Side-chain substitutions in a nanobody designed against a DUF951 protein

The target was a DUF951 domain-containing protein from Chloroflexota.

Target sequence: MLPDLQLNDRLRLRKPHPCGSYEWTVVRLGADIGLECCKCKRRVLLTRRELSRRLKAILPQGEKNGQ

Starting nanobody, numbered sequentially rather than by an antibody scheme: QVQLQESGGGLVQAGGSLRLSCAASGTTFSINIPGWYRQAPGKERELVASIISEGITYYADSVKGRFTISRDNAKNTVYLQMNSLKPEDTAVYYCAVLPFRGGYYRPDEIYWGQGTQVTVSS

In silico complex, binder last:
Amino acid sequence: MLPDLQLNDRLRLRKPHPCGSYEWTVVRLGADIGLECCKCKRRVLLTRRELSRRLKAILPQGEKNGQ
Amino acid sequence: QVQLQESGGGLVQAGGSLRLSCAASGTTFSINIPGWYRQAPGKERELVASIISEGITYYADSVKGRFTISRDNAKNTVYLQMNSLKPEDTAVYYCAVLPFRGGYYRPDEIYWGQGTQVTVSS
Repeated sequence: MLPDLQLNDRLRLRKPHPCGSYEWTVVRLGADIGLECCKCKRRVLLTRRELSRRLKAILPQGEKNGQ
Repeated sequence: QVQLQESGGGLVQAGGSLRLSCAASGTTFSINIPGWYRQAPGKERELVASIISEGITYYADSVKGRFTISRDNAKNTVYLQMNSLKPEDTAVYYCAVLPFRGGYYRPDEIYWGQGTQVTVSS
């Protein structure tokens, strides 16, 4: 089950983008979810079902700020 | 239709080299992201190397410094130069292209080649 996503959520996926990064930022919400690679800034579009299969974790937004 | 033809696989002794080639038809590499993946028996297919754009490449940690991906846009061909081969590099190697459509790359629409066997003996 895909949790409620918000714009700018940071996600870690099971398999890397071809640039080698596993981390993505949500840049589009809708029937399909747009993700921007945190390293190379390229955007991918995934269905919610596909994203649910690939999602490893939603990363805390404030974890670095709260140190 | 998109077709990818790999060549250059084979049997090689550890420490040796091979060069894989992937010729594309029905698409170009200029906007799409070409890459090499491999799958060893009993393991999931893994990304080995890709060309994200001119001058920007990715390599898996296990092959960094030993493998080099390159492309020849005039021939619509991507290459994988594999040096200092190790037995753990033994796998079927797949050429793949991540397409760009409608402002986004589409991981669910990756085009795959048929694969070429690389076997590295000790």

Every structure and binding outcome here came from computation, not measurement.

Carrying I52Y and Y105Q, the binder was predicted to bind worse than the starting design, which remained the template, the best design so far. In CDR2, I52 had rested against the target's P18, C19 and R42. In CDR3, Y105 had touched the target's R42 and V44 while its backbone hydrogen-bonded to those of target R43 and L45. The variant could not be placed reliably on the target, and the loss could not be assigned to either substitution alone.

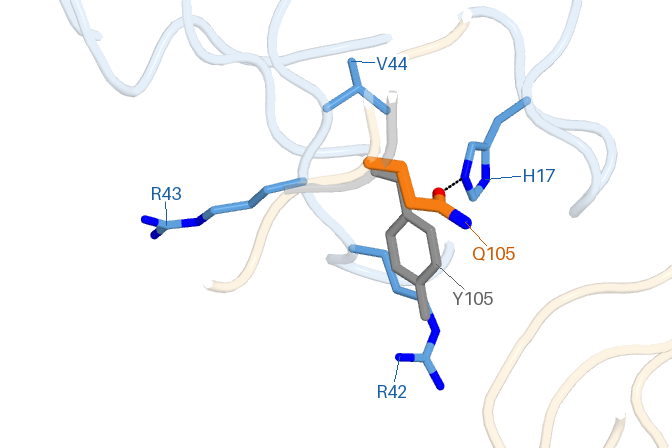
Y105Q beside target H17, R42, R43 and V44, with the old side chain in gray, the new one in orange and the target's residues in blue. Dashes in these pictures mark polar contacts in a single prediction; the text goes by what most predictions agree on, which may be fewer bonds.

Scoring of R106K against the target placed it about level with the template in predicted binding, and it was not kept. Arginine and lysine both lay against the target's L45. Each has a hydrocarbon stem beneath its positive charge, which may be all that a leucine neighbour required.

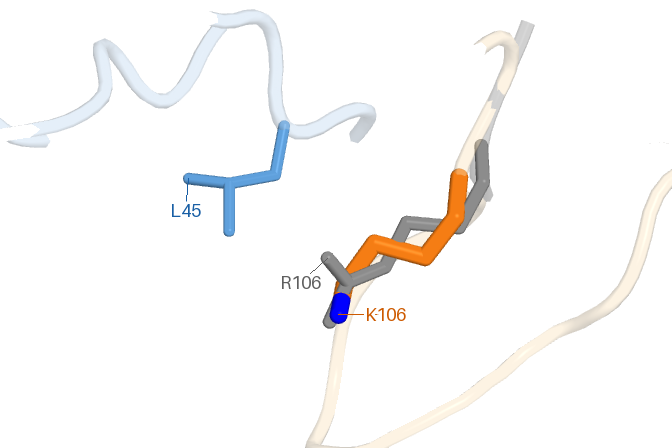
R106K next to the target's L45.

The Y104Q variant's affinity was estimated to be far lower than the template's. The binder's Y104 had covered the target's R28, R43, V44 and L45, all in strands, whereas the glutamine variant had no dependable binding position. A broad ring can lie across both hydrophobic side chains and arginine stems, and a slimmer, polar glutamine probably could not replace that surface.

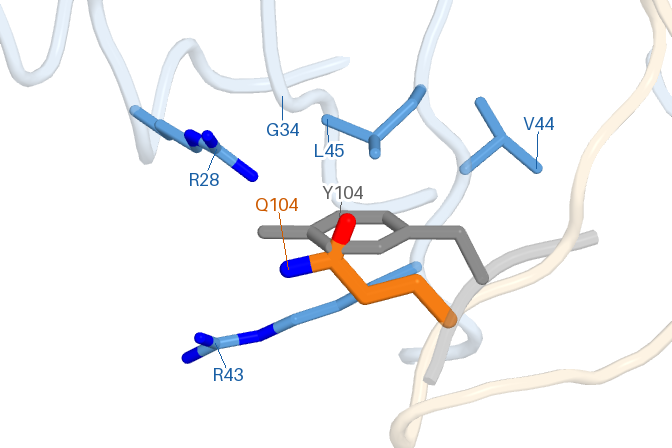
Y104Q among target R28, G34, R43, V44 and L45.

Against the template, Y104S was predicted to lose on binding by a wide margin. Again the modelled complex was too uncertain to read new contacts from. Serine retains a hydroxyl but has neither the ring nor its reach, so the result suggested that a small polar group could not stand in for tyrosine on the target's strands.

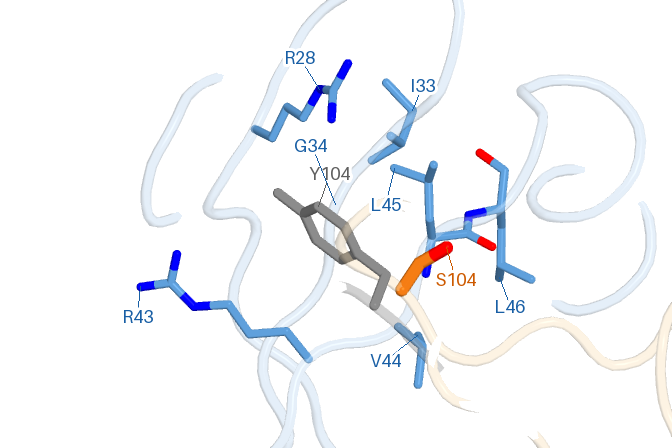
Y104S laid onto the template's pose, with target residues including R28, R43, V44 and L45.

The modelled interface after Y58Q was plausibly much less stable than the template's. In CDR2, Y58 had lain along a different patch, the target loop of P18, C19 and G20, and with glutamine no convincing arrangement emerged. Aromatic rings sit well against proline and the exposed backbone around glycine, so losing that flat face was a likely cause.

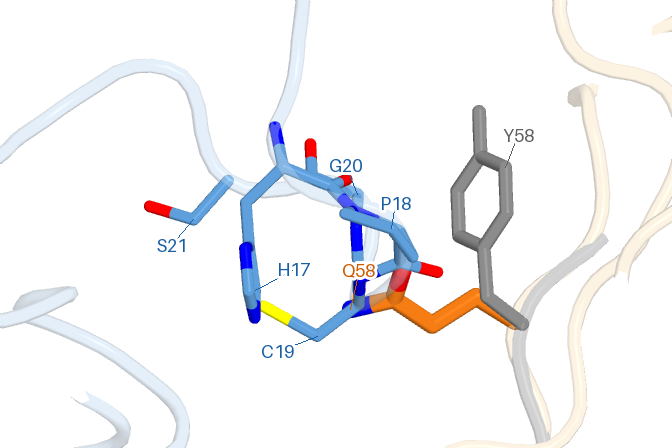
Y58Q laid onto the template's pose, beside the target's residues H17 through S21.

Carrying Y105E, the binder was predicted to bind better than the template, and it became the new template. Glutamate preserved the tyrosine's contacts with target R42 and V44 and the backbone hydrogen bonds to target R43 and L45. It added a salt bridge with the target's R42, and it touched and hydrogen-bonded to the target's H17. An acid is a natural partner for arginine and histidine, and those gains apparently outweighed a lost contact between the binder's I52 and target R42.

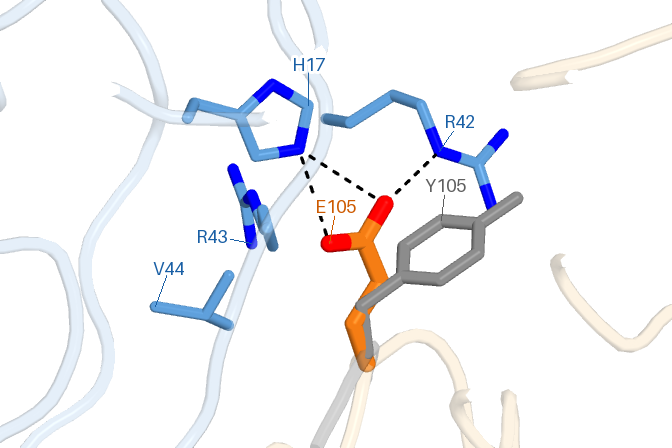
Y105E with target H17, R42, R43 and V44.

Scoring of D108G put its predicted binding about level with the template's, so the aspartate stayed. This CDR3 residue had only grazed the target's L45 and T47, and glycine only grazed the target's E50. The binder's I52 regained its contact with target R42, without evident benefit. In this setting, position 108 seemed too peripheral to matter much.

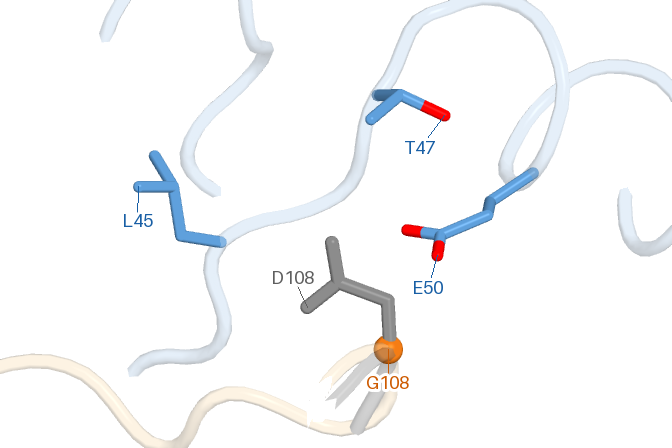
D108G near target L45, T47 and E50.

The affinity of a variant with Y58I and E105D was estimated to be lower than the template's. The binder's I58 still met target P18 but no longer reached C19 or G20 in the same loop. Its D105 kept the salt bridge to target R42 and the backbone pairing but lost touch with target H17, presumably because aspartate is one carbon shorter than glutamate. Either loss could have caused the decline, which came despite the binder's Y104 picking up contacts with target R28 and G34.

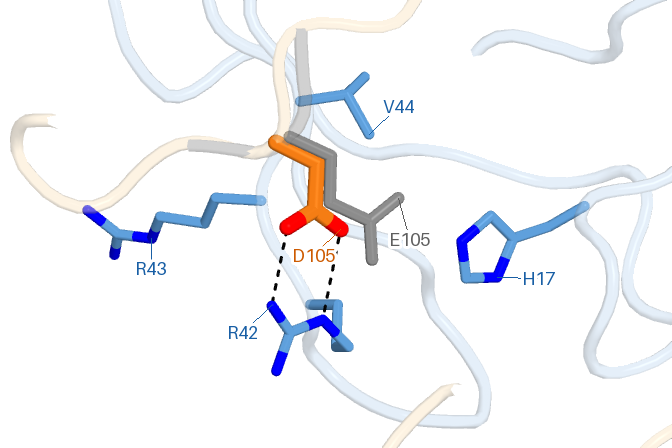
E105D with target H17, R42, R43 and V44.

Against the template, Y58F was predicted to roughly tie on binding, and it was not carried forward. Phenylalanine covered the target's P18, C19 and G20 just as tyrosine had. Taken with the glutamine result, this suggested that the ring did the work at binder position 58 and the hydroxyl was dispensable.

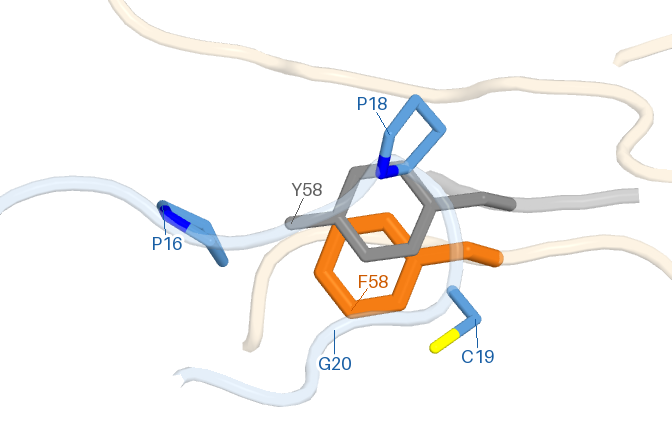
Y58F beside target P16, P18, C19 and G20.

The modelled interface after S50T and Y104P was plausibly far less stable than the template's. The binder's S50 had touched target P18, and its Y104 had lain over target R43, V44 and L45. The variant gave no trustworthy complex. Proline removes the aromatic ring and constrains the backbone right beside the binder's strand-pairing E105, which made it a reasonable suspect, though the extra methyl of T50 could also have contributed.

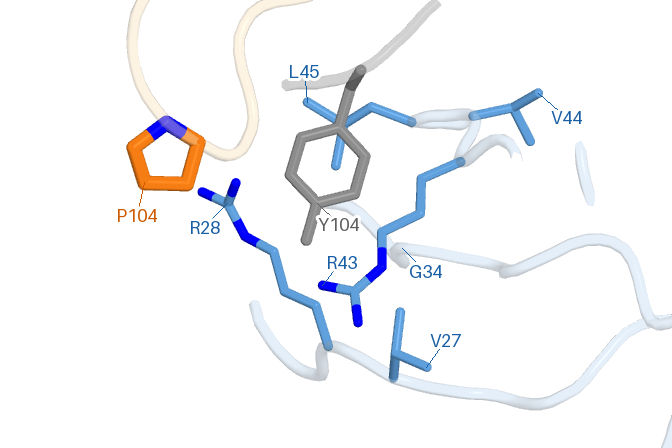
Y104P laid onto the template's pose, with target residues including R28, R43, V44 and L45.

Carrying Y104F and R106A, the binder was predicted to be severely impaired in binding relative to the template. Both original residues had touched the target's L45, with Y104 also covering target R43 and V44, and the variant could not be positioned with any certainty. Keeping a ring at 104 was therefore not enough here. The missing hydroxyl, the shortened side chain at 106, or both could have been responsible.

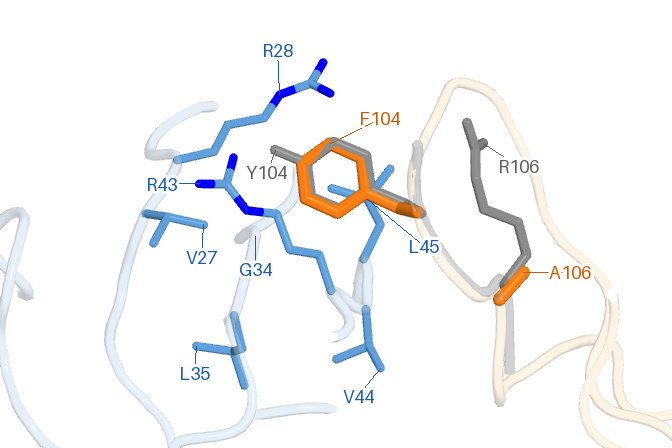
Y104F and R106A, with target residues including R28, R43, V44 and L45.

Scoring of P107K placed it far below the template in predicted binding. The binder's P107 had nestled against the target's V44 and L46, while the lysine variant yielded no reliable placement. Proline is compact and nonpolar, and it stiffens a loop. Lysine may have loosened CDR3, brought an unwelcome charge to a hydrophobic patch, or both.

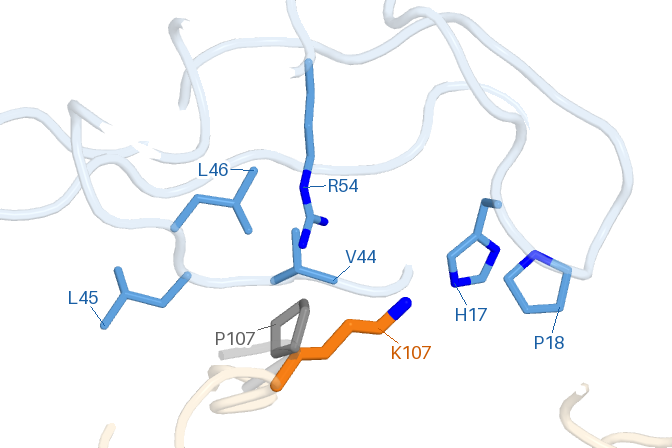
P107K with target residues including V44, L45, L46 and R54.

The affinity of the R106K variant, now made on the template containing E105, was estimated to be close to that template's. Lysine once more matched arginine's contact with the target's L45, so the two long, basic side chains looked interchangeable in both backgrounds. Arginine was retained.

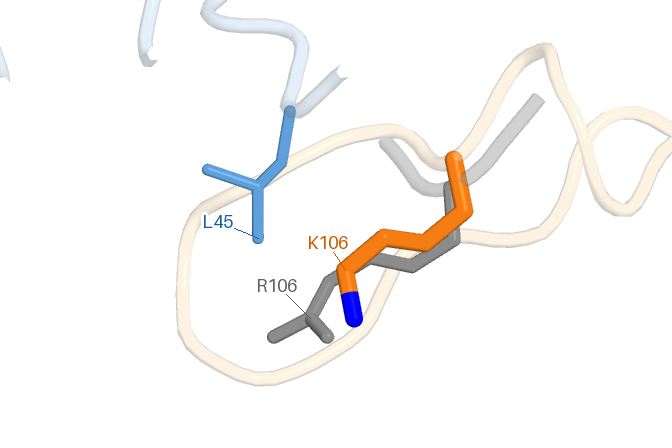
R106K and the target's L45.

Against the template, I52F with I56S was predicted to win on binding by a large margin, and both were carried forward. The binder's F52 kept isoleucine's contacts with target P18 and C19 and extended to target H17 and R42, so its ring spanned the loop and the neighbouring strand. Binder position 56, previously without a consistent contact, just brushed target R42 as serine. Elsewhere, the binder's E54 formed a salt bridge with target R42, and its D108 came up against target E50. The wider reach of F52 was an attractive explanation, but the smaller S56 might also have helped by making room, and neither was tested alone.

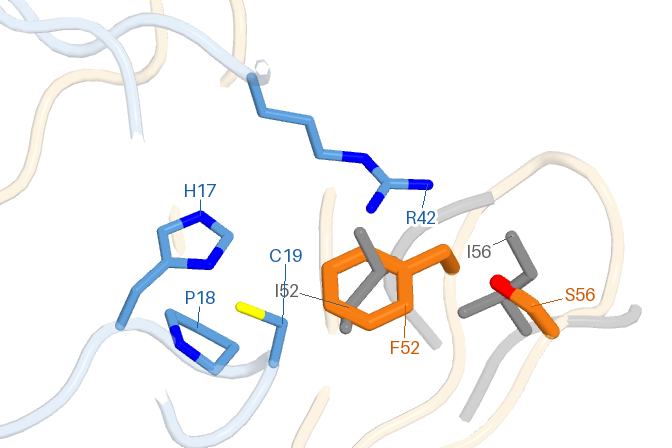
I52F and I56S with target H17, P18, C19 and R42.

The modelled interface after D108G was plausibly more stable than this new template's, and the variant took its place. The binder's D108 had by now been lying against the target's E50, bringing like charges together, whereas glycine only skimmed the target's L46, E50 and R54. Relief of that repulsion would explain why a substitution that had been neutral earlier now helped, although glycine's backbone freedom could also have played a part.

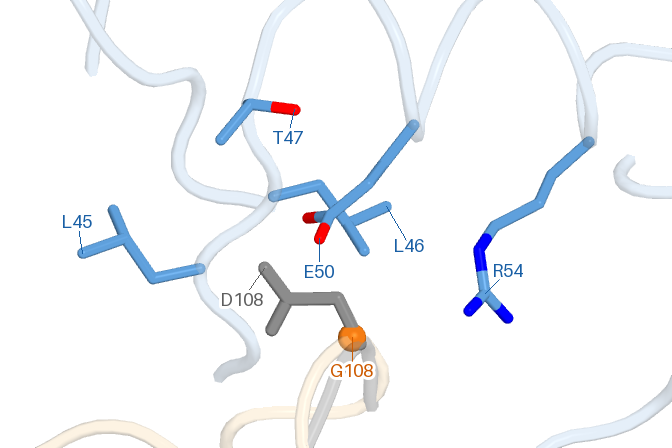
D108G near target L45, L46, T47, E50 and R54.

Carrying E105Y, a return to the starting residue, the binder was predicted to bind far worse than the template. Tyrosine maintained the backbone pairing and the contacts with target R42 and V44, but gave up both the hydrogen bond and the packing with target H17. The binder's I33 and S50 also came away from target P18, and its L47 from target P16. In this template E105 had no salt bridge with target R42, so its value seemed to lie in engaging H17 and letting that target loop sit close.

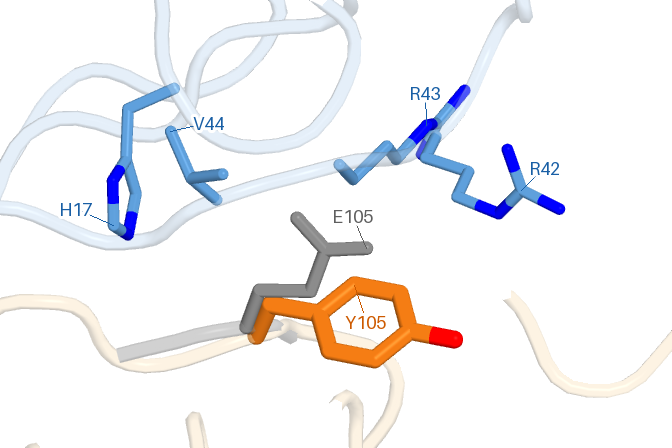
E105Y with target H17, R42, R43 and V44.

Scoring of P107L placed it below the template in predicted binding. Like proline, leucine touched the target's V44 and L46 and made a backbone hydrogen bond with the target's R54, so the contacts did not explain the drop. A role for proline's rigidity would fit both this result and the lysine one.

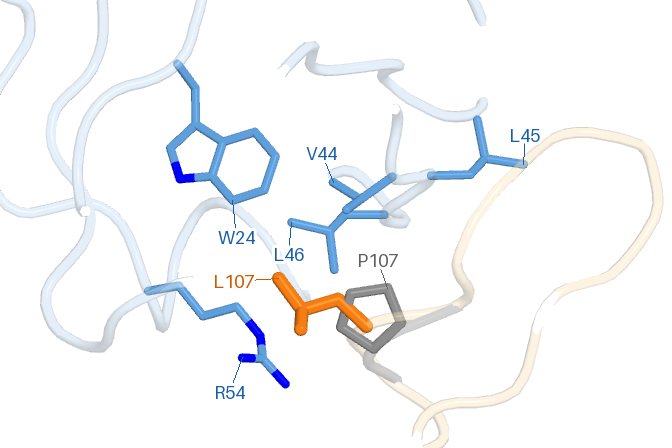
P107L among target W24, V44, L45, L46 and R54.

The affinity of a variant with F52V and L98M was estimated to be far lower than the template's. The binder's F52 had touched target H17, P18, C19 and R42, and its L98 had touched target P18, but neither replacement held a consistent contact. The binder also lost the links from its R45 to target K15, its L47 to target P16 and its E54 to target R42, although its E105 regained a salt bridge with that arginine. The hold on the target loop appeared to have loosened broadly, with the share due to each substitution unresolved.

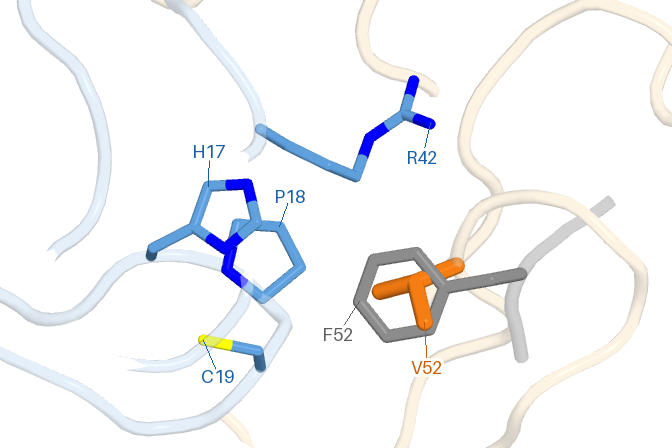
F52V beside target H17, P18, C19 and R42.

Against the template, Y104E was predicted to lose heavily on binding. The binder's Y104 had still been covering target R43, V44 and L45, and the glutamate variant produced no credible bound arrangement. An acid had suited binder position 105, but position 104 seemed to need a broad packing surface, even with a target arginine close by.

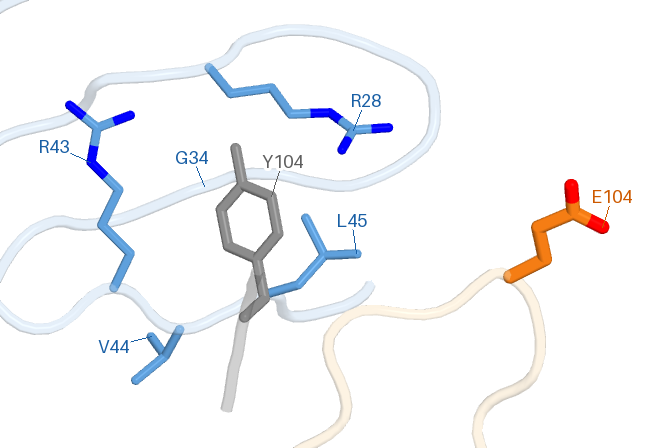
Y104E laid onto the template's pose, with target R28, G34, R43, V44 and L45.

The best design overall carried I52F, I56S, Y105E and D108G. It was predicted to bind far better than the starting nanobody, and its interface was modelled with confidence.

Final sequence: QVQLQESGGGLVQAGGSLRLSCAASGTTFSINIPGWYRQAPGKERELVASIFSEGSTYYADSVKGRFTISRDNAKNTVYLQMNSLKPEDTAVYYCAVLPFRGGYERPGEIYWGQGTQVTVSS

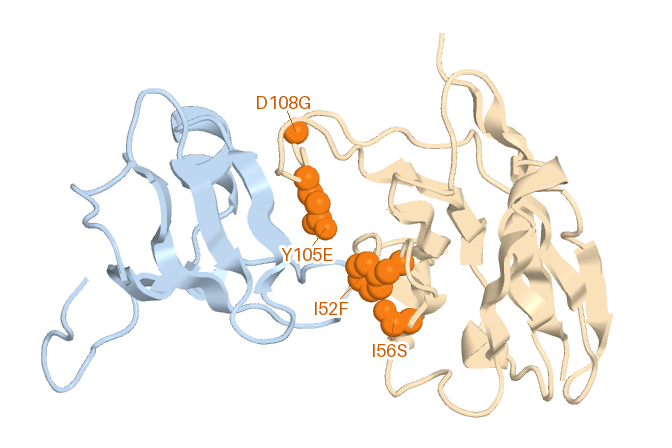
The whole final complex, with the target in pale blue, the binder in pale orange and the side chains that differ from the start as orange spheres.

The predictions favored a binder that held two parts of this target at once. One was the target loop around P18, whose proline was surrounded by the binder's I33, L47, S50, F52, Y58 and L98, while framework E44 and R45 engaged target K15. Binder position 58 needed an aromatic ring, with tyrosine and phenylalanine serving about equally. Phenylalanine at 52 was favored in company with serine at 56, a combination in which the binder's E54 paired with target R42.

The other was the target strand from R42 to L46, held by CDR3. Here the predictions favored tyrosine at binder position 104 for its broad surface, glutamate at 105 to reach target H17 while its backbone paired with the strand, arginine or lysine at 106, and proline at 107. Glycine was preferable to aspartate at 108 once that position lay against the target's E50.

The substitutions to avoid, by these predictions, were those that traded the binder's rings at 58 or 104 for smaller polar or acidic side chains, restored tyrosine at 105, or put lysine or leucine in place of P107. I52Y with Y105Q, Y58I with E105D, S50T with Y104P, Y104F with R106A, and F52V with L98M were also disfavored, though each was judged only as a pair.